A nanobody against 4-aminobutyrate aminotransferase

An arginine projects from the middle of a helix on the target, with glutamates beside it and an aspartate close by. The target is 4-aminobutyrate aminotransferase from Burkholderiales, possibly just one domain of it, and the binder is a nanobody. All structures and binding effects here come from computation rather than experiment.

Target sequence: MAVLTVLDIIKDEGLLARATAIGERMRERLRGLAKQHHVIADVRGLGAMTGLELSTEGDLHRPATDLAAALKTEAAKRGLIILTCGNYNNIIRMMPPLTIEDAVLDEGLEIIEQSLVAAMQAQH

Starting nanobody: QVQLVESGGGLVQAGGSLRLSCAASGSISRYRLTGWYRQAPGKQRELVAAIFRDGYIVYADSVKGRFTLSRDNAKNTVYLQMNSLKPEDTAVYYCNVFDDDGYWGQGTQVTVSS

Numbering is sequential along each chain, rather than by an antibody scheme. That arginine is the target's Arg25, and its helix also presents Ala17, Arg18, Ala21, Ile22, Glu24 and Glu28. The target's stretch from Leu98 to Asp106 lies alongside. Every change is made in the nanobody, and each variant is compared with the baseline, the leading design at that point.

1. Arginine 32 in CDR1 changes to lysine, and phenylalanine 98 in CDR3 to isoleucine. Both lie against the target's Arg18, and the arginine also forms a salt bridge with target Glu101 and a hydrogen bond to the backbone of target Thr99. The pair is predicted to be beneficial and becomes the baseline. Lys32 keeps only the Arg18 contact, while Ile98 touches target Ala17 as well as Arg18. Less repulsion near Arg18 may help, but neither change can be credited separately.

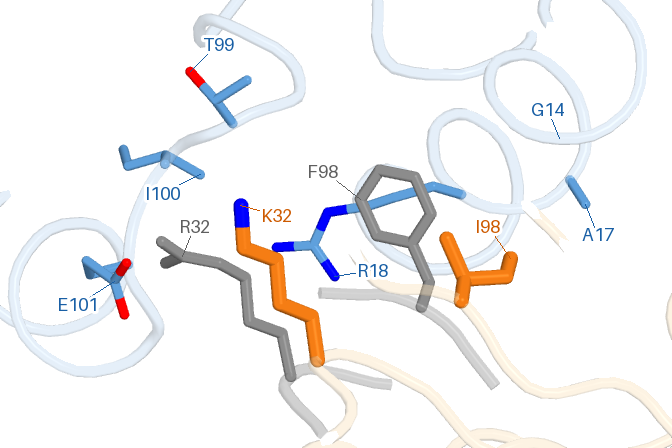
Arginine 32 to lysine and phenylalanine 98 to isoleucine near target Arg18 and Glu101, with old side chains gray, new ones orange and target residues blue. Each close-up shows one of several predicted models, with close polar atoms joined by dashes; the text goes by what most predictions agree on, which may be fewer bonds.

2. In CDR2, alanine 50 changes to isoleucine, phenylalanine 52 to arginine and tyrosine 56 to asparagine. The alanine grazes target Ala21, and the phenylalanine covers target Ala21, Ile22, Arg25 and Asp102. The tyrosine rests on target Arg25 and Arg29 and hydrogen-bonds to Glu28. Predicted binding is far weaker, with no reliable placement of the nanobody. Losing both rings and bringing a positive charge toward Arg25 are plausible causes.

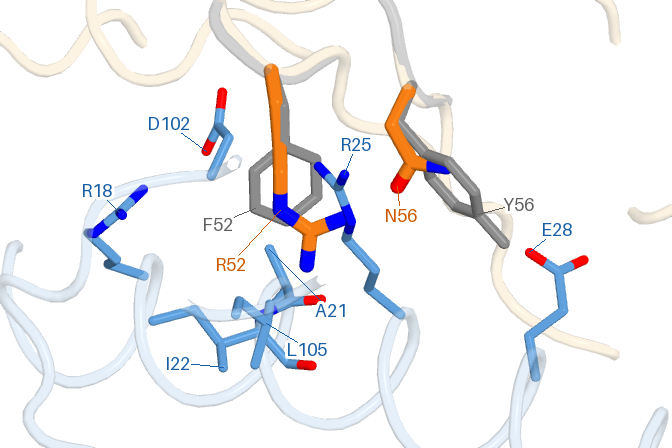
Phenylalanine 52 to arginine and tyrosine 56 to asparagine, overlaid on the baseline pose near target Ala21, Arg25 and Glu28.

3. Tyrosine 56 changes to phenylalanine, removing only the hydroxyl from the side chain that touches target Arg25, Arg29 and Glu28. The variant comes out behind in the prediction. The ring still meets both arginines, but the Glu28 hydrogen bond is gone, which suggests that the hydroxyl contributes. The binder's Lys64 also ends up near the like charge of target Arg31.

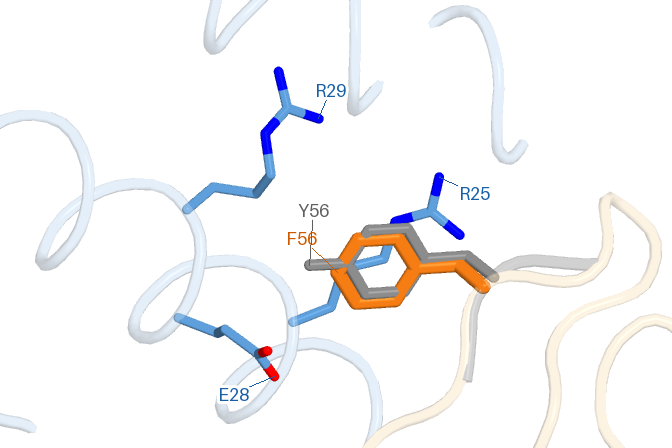
Tyrosine 56 to phenylalanine beside target Arg25, Glu28 and Arg29.

4. Tyrosine 56, lying against target Arg25, Arg29 and Glu28, changes to aspartate. Aspartate 101 in CDR3, which brushes target Lys11, changes to methionine. The combination is predicted to be strongly deleterious and gives no dependable complex. An aspartate at 56 might attract the arginines, but it lacks a ring to cover them and could repel Glu28.

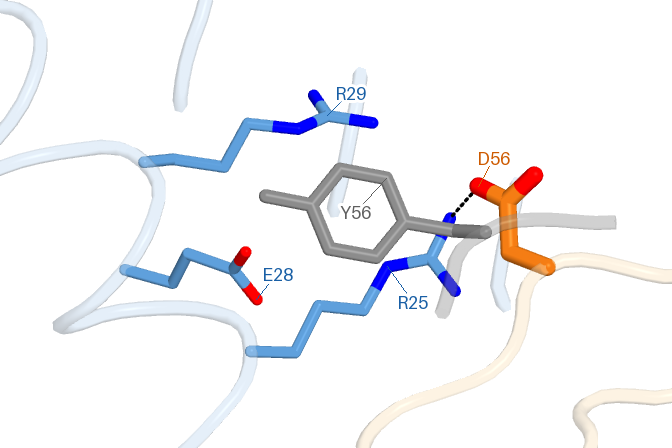
Tyrosine 56 to aspartate near target Arg25, Glu28 and Arg29.

5. Aspartate 54 in CDR2 changes to serine, isoleucine 57 to leucine and aspartate 101 to glutamate. Asp54 forms a salt bridge with target Arg25 and a backbone hydrogen bond with target Asp102, despite the like charges of Asp102 and Asp106. The other two only skim target Glu28 and Lys11, respectively. Predicted binding is greatly reduced, and the binding position becomes uncertain. The lost salt bridge is the likeliest cause, since the other changes are conservative and peripheral.

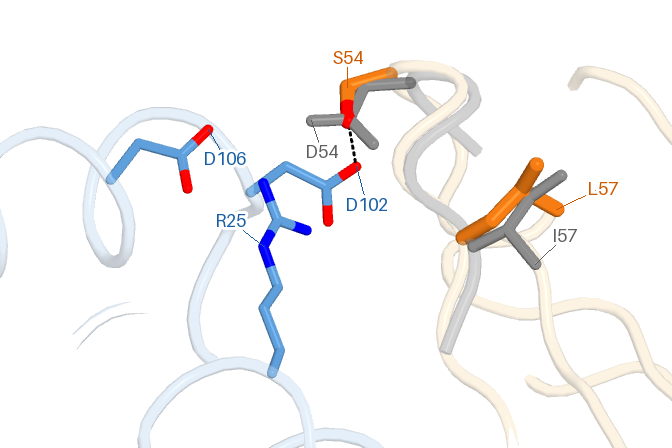
Aspartate 54 to serine and isoleucine 57 to leucine, with target Arg25, Asp102 and Asp106.

6. Phenylalanine 52 changes to valine, and isoleucine 98 returns to phenylalanine. The former covers the target patch around Ala21 and Ile22, and the latter touches target Ala17 and Arg18. This variant falls far behind in the prediction, without a trustworthy pose. The starting design accommodates Phe98, so suspicion falls on valine, which is probably too short to span the patch.

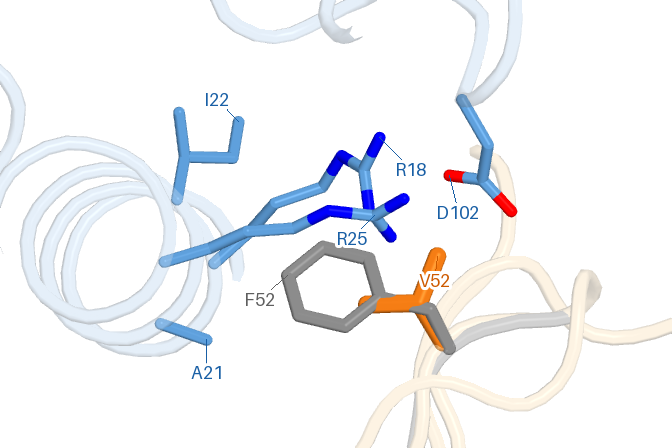
Phenylalanine 52 to valine, overlaid on the baseline pose near target Ala21, Ile22 and Arg25.

7. Leucine 33 in CDR1, which rests on target Ala21, changes to glutamine. Predicted binding is stronger, and this becomes the baseline. Gln33 lies against target Arg18 and hydrogen-bonds to it. The binder's Lys32 gains contact with target Thr99, while its Val58 loses contact with Ala21. A neutral amide probably suits this spot because it can pair with the arginine without adding charge.

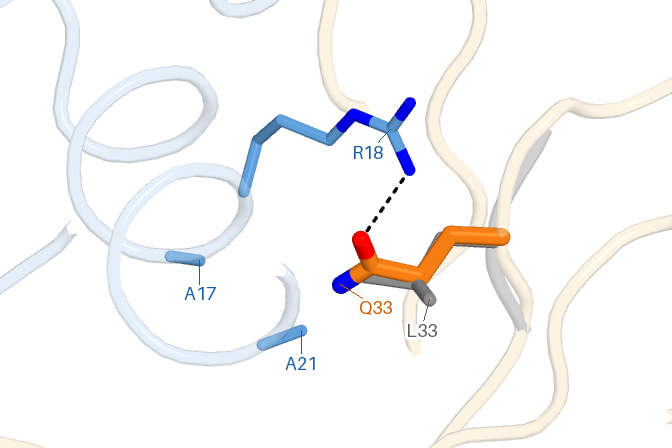
Leucine 33 to glutamine beside target Ala17, Arg18 and Ala21.

8. Phenylalanine 52 changes to isoleucine, aspartate 100 to glutamate and aspartate 101 to asparagine. The ring touches target Ala21, Ile22, Arg25 and Asp102, whereas the two CDR3 aspartates make no lasting contact. Predicted binding is much weaker, and no convincing arrangement emerges. Position 52 is the likely source, as a branched side chain cannot offer the ring's broad, flat face.

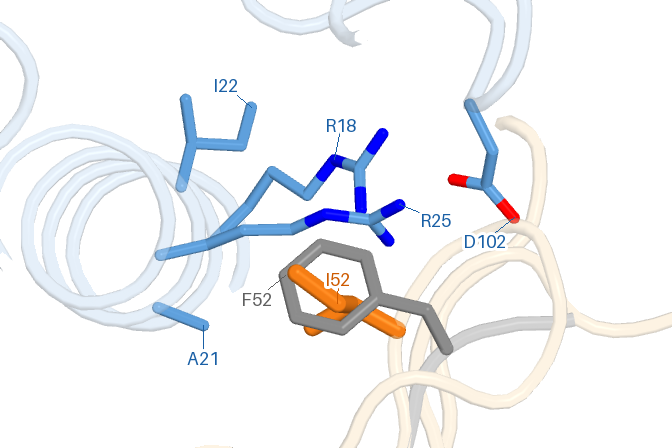
Phenylalanine 52 to isoleucine, overlaid on the baseline pose near target Ala21, Ile22 and Arg25.

9. Glutamine 33 returns to leucine, and tyrosine 56 changes to glutamate. The old residues hydrogen-bond to target Arg18 and Glu28, respectively. The pair is predicted to be highly deleterious, leaving the complex unresolved. This sequence differs from variant 1 only at position 56, which implicates the glutamate. It probably sets a negative charge against Glu28 while uncovering target Arg25.

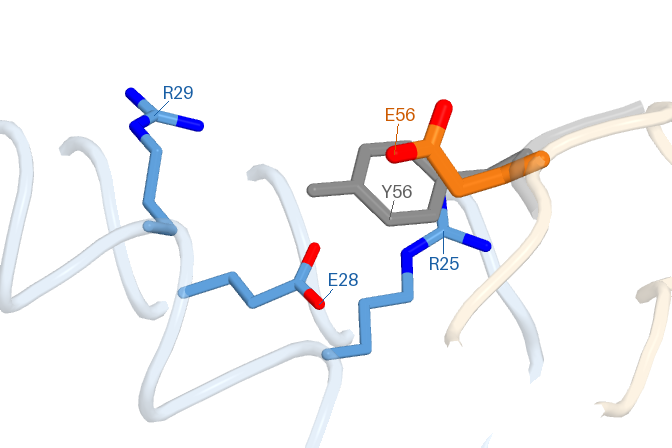
Tyrosine 56 to glutamate near target Arg25, Glu28 and Arg29.

10. Glutamine 33, the hydrogen-bonding partner of target Arg18, changes to arginine. Predicted binding drops sharply, and the nanobody has no credible placement. A bulky positive side chain facing Arg18 would be expected to crowd and repel it.

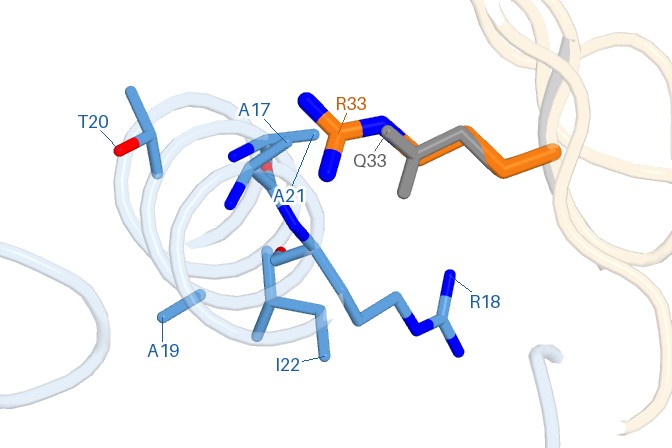
Glutamine 33 to arginine, overlaid on the baseline pose near target Arg18 and Ala21.

11. Glutamine 33, tyrosine 56 and valine 58 all change to isoleucine. The first two hydrogen-bond to target Arg18 and Glu28, and the valine in CDR2 touches target Glu24 and Arg25. The variant comes out far behind in the prediction. Ile33 touches only target Ala21, Ile56 only Arg25, and Ile58 adds Ala21. The binder's Asp99 and Asp100 gain backbone hydrogen bonds with Arg18, but its Lys32 loses contact with target Arg18 and Thr99, and its Arg53 loses a backbone hydrogen bond with target Asp102. Extra hydrophobic surface apparently cannot replace the original polar contacts.

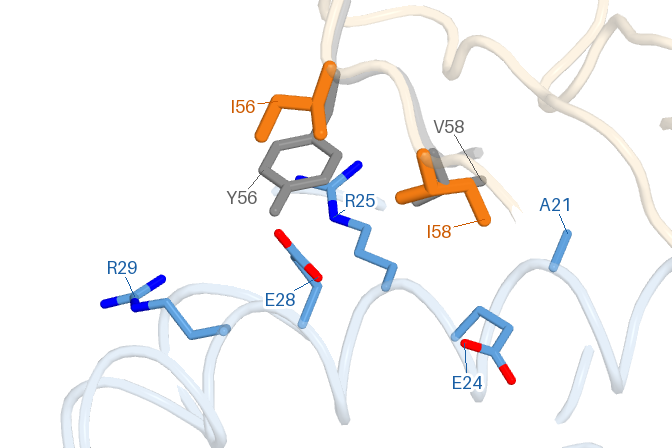
Valine 58 and tyrosine 56 to isoleucine, with target Ala21, Glu24, Arg25 and Glu28.

12. Glutamine 33 changes to proline, tyrosine 59 in CDR2 to asparagine and aspartate 101 to lysine. The glutamine bonds to target Arg18, the tyrosine grazes target Glu24, and the aspartate has no persistent partner. Predicted binding is severely reduced, with no well-defined pose. Proline gives up the Arg18 bond and may distort CDR1, although the other changes could contribute.

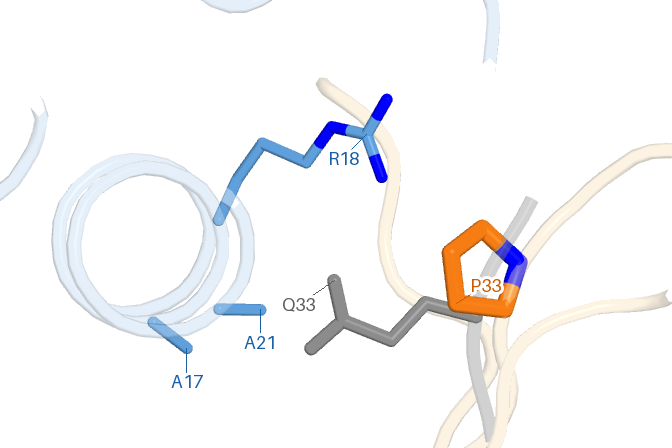
Glutamine 33 to proline near target Ala17, Arg18 and Ala21.

13. Arginine 53 in CDR2 changes to lysine, isoleucine 98 to phenylalanine and aspartate 100 to glycine. The arginine has a salt bridge with target Glu101 and a backbone hydrogen bond with target Asp102. The isoleucine touches target Ala17 and Arg18, and the aspartate has no steady partner. Predicted binding is improved, and all three changes enter the baseline. Lys53 keeps the backbone bond, while the binder's Lys32 leaves Arg18 and takes over the Glu101 salt bridge. Phe98 reaches target Arg18, Leu98 and Thr99, and the binder's Gln33 and Trp104 add contacts with target Ala21 and Gly14, respectively. Gly100 makes no lasting contact but may let CDR3 settle differently. The gain belongs to the set as a whole.

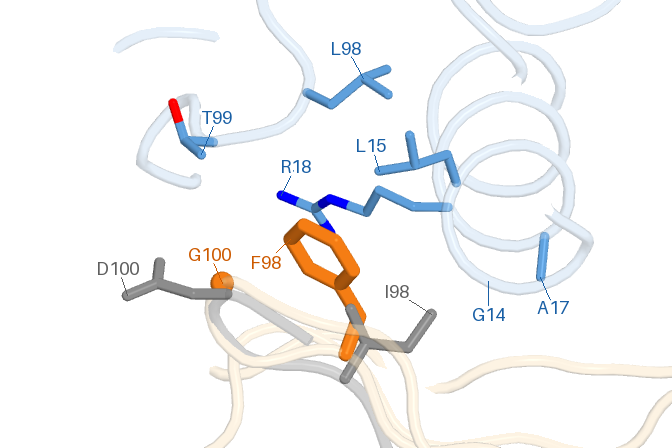
Isoleucine 98 to phenylalanine and aspartate 100 to glycine, with target Arg18, Leu98 and Thr99.

14. Phenylalanine 52 changes to isoleucine, aspartate 54 to leucine and tyrosine 56 to proline. All three old residues engage target Arg25, the rings by lying against it and the aspartate through its charge. The set is predicted to be severely deleterious, and no reliable complex results. Removing these partners together probably leaves CDR2 little to hold.

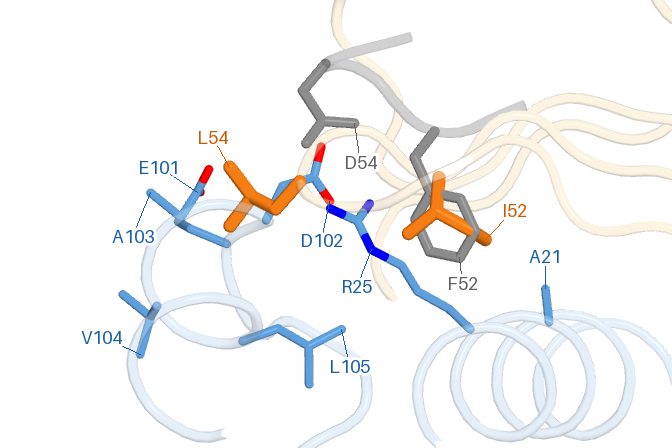
Aspartate 54 to leucine and phenylalanine 52 to isoleucine, overlaid on the baseline pose near target Arg25 and Asp102.

15. Alanine 50, at the edge of target Ala21, changes to proline. Phenylalanine 52, over target Ala21, Ile22, Arg25 and Asp102, changes to tryptophan. Predicted binding is weaker. Pro50 and the binder's Leu47 now press on Ala21, but Trp52 misses Ile22, and the binder's Gln33 no longer lies against target Arg18 or Ala21. The larger ring may preserve the pose while fitting less well, though proline could also be responsible.

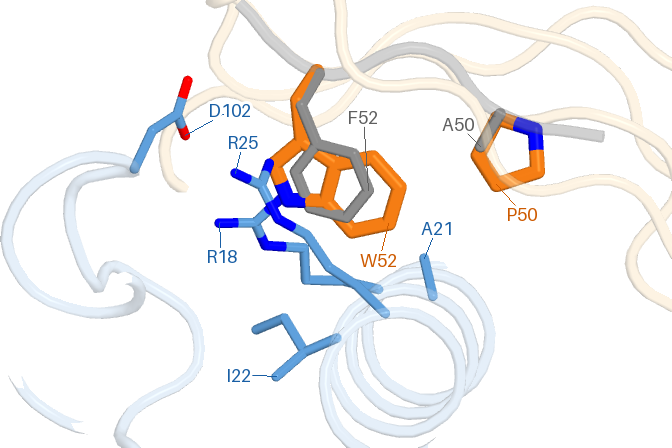
Phenylalanine 52 to tryptophan and alanine 50 to proline beside target Ala21, Ile22 and Arg25.

16. Phenylalanine 52 changes to leucine, tyrosine 56 to phenylalanine and glycine 102 in CDR3 to serine. The rings flank target Arg25, with the tyrosine bonded to Glu28, and the glycine brushes target Gly14. The prediction puts this variant well behind, by a large margin and without a settled pose. Phe56 alone retains a pose in variant 3, so losing the ring at 52 probably adds to the damage.

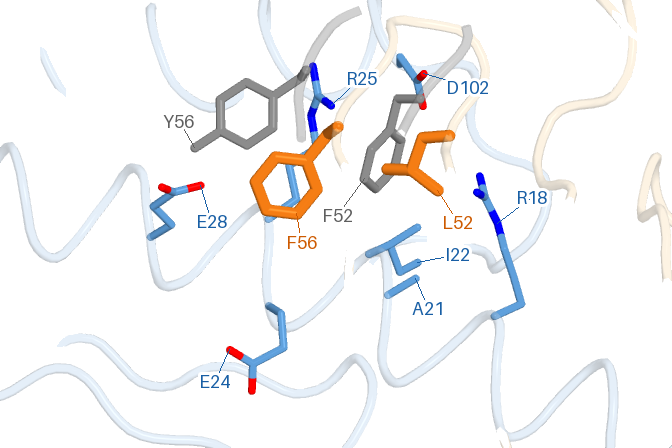
Phenylalanine 52 to leucine and tyrosine 56 to phenylalanine near target Ile22, Arg25 and Glu28.

17. Tyrosine 59, which skims target Glu24, changes to arginine. The change is predicted to be neutral and is not kept. Arg59 is just as marginal and forms no salt bridge, so a complementary charge seems to offer little from this position.

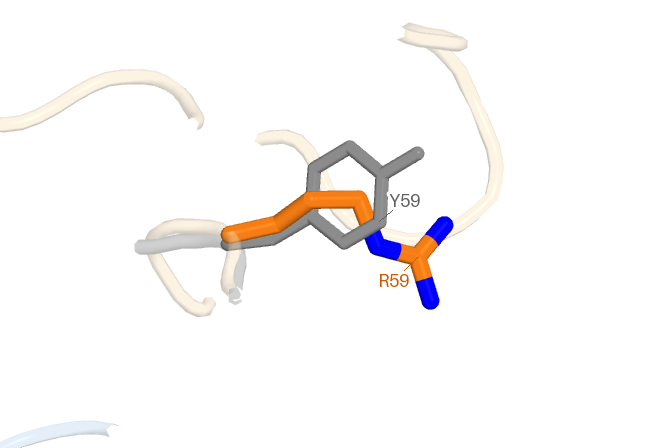
Tyrosine 59 to arginine, with no target residue near enough to be drawn.

18. Isoleucine 57, in slight contact with target Glu28, changes to leucine. Predicted binding is essentially unchanged, and the baseline stays. Leucine makes the same glancing contact, which suggests that this change is not the cause of the loss in variant 5.

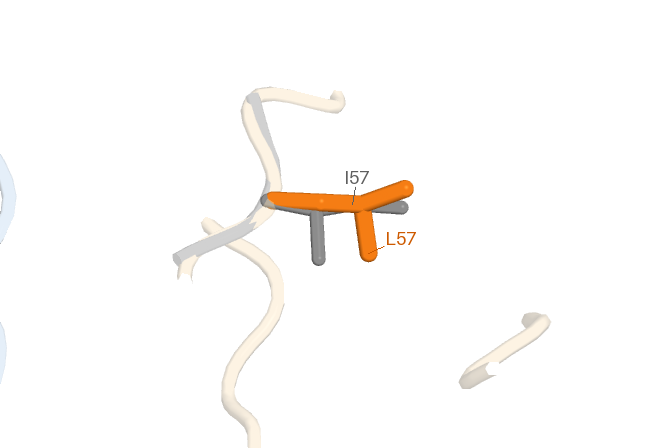
Isoleucine 57 to leucine, with no target residue near enough to be drawn.

19. Tyrosine 56, resting on target Arg25 and bonded to Glu28, changes to threonine. Predicted binding is far weaker, and the nanobody's position is uncertain. Threonine has a hydroxyl but probably lacks the reach for Glu28 and the surface to cover Arg25.

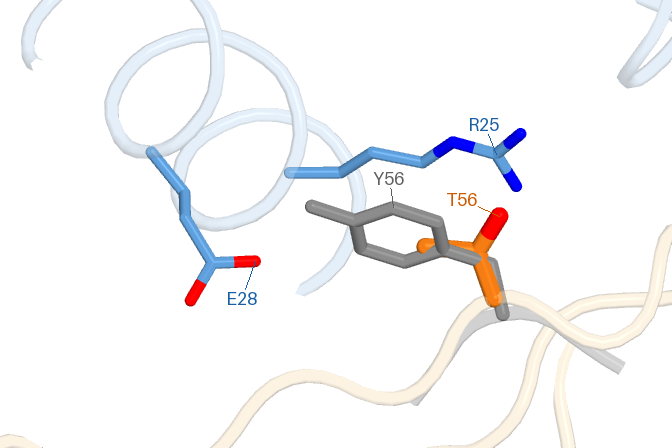
Tyrosine 56 to threonine, overlaid on the baseline pose near target Arg25 and Glu28.

The best design overall is variant 13, which has a confidently modelled interface and comes out far ahead of the start in the prediction. Its net changes are arginine 32 to lysine, leucine 33 to glutamine, arginine 53 to lysine and aspartate 100 to glycine.

Final nanobody: QVQLVESGGGLVQAGGSLRLSCAASGSISRYKQTGWYRQAPGKQRELVAAIFKDGYIVYADSVKGRFTLSRDNAKNTVYLQMNSLKPEDTAVYYCNVFDGDGYWGQGTQVTVSS

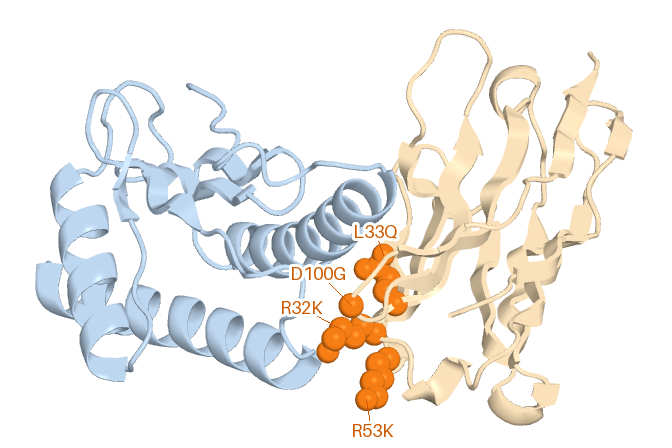
The final complex, with the target pale blue, the nanobody pale orange and the side chains that differ from the start as orange spheres.

The predictions favor a binder that surrounds target Arg25 with two rings and an acid. The binder's Phe52 spans target Ala21 and Ile22, its Asp54 supplies the salt bridge, and its Tyr56 offers both a ring for Arg25 and a hydroxyl for target Glu28. The evidence is most direct for Tyr56, since positions 52 and 54 are only changed alongside others.

At target Arg18, the predictions favor a neutral hydrogen-bonding partner, Gln33, supported by the binder's Phe98, while its Lys32 pairs with target Glu101. Untested framework residues complete the modelled interface: Tyr37, Leu47 and Trp104 lie along the target helix, and Arg45 and Lys64 pair with target Glu13 and Glu28. Binder positions 57 and 59 tolerate the single changes tried. The predictions argue against a positive charge at 33, a nonaromatic residue at 52, loss of the acid at 54, and any of the tested replacements for tyrosine at 56.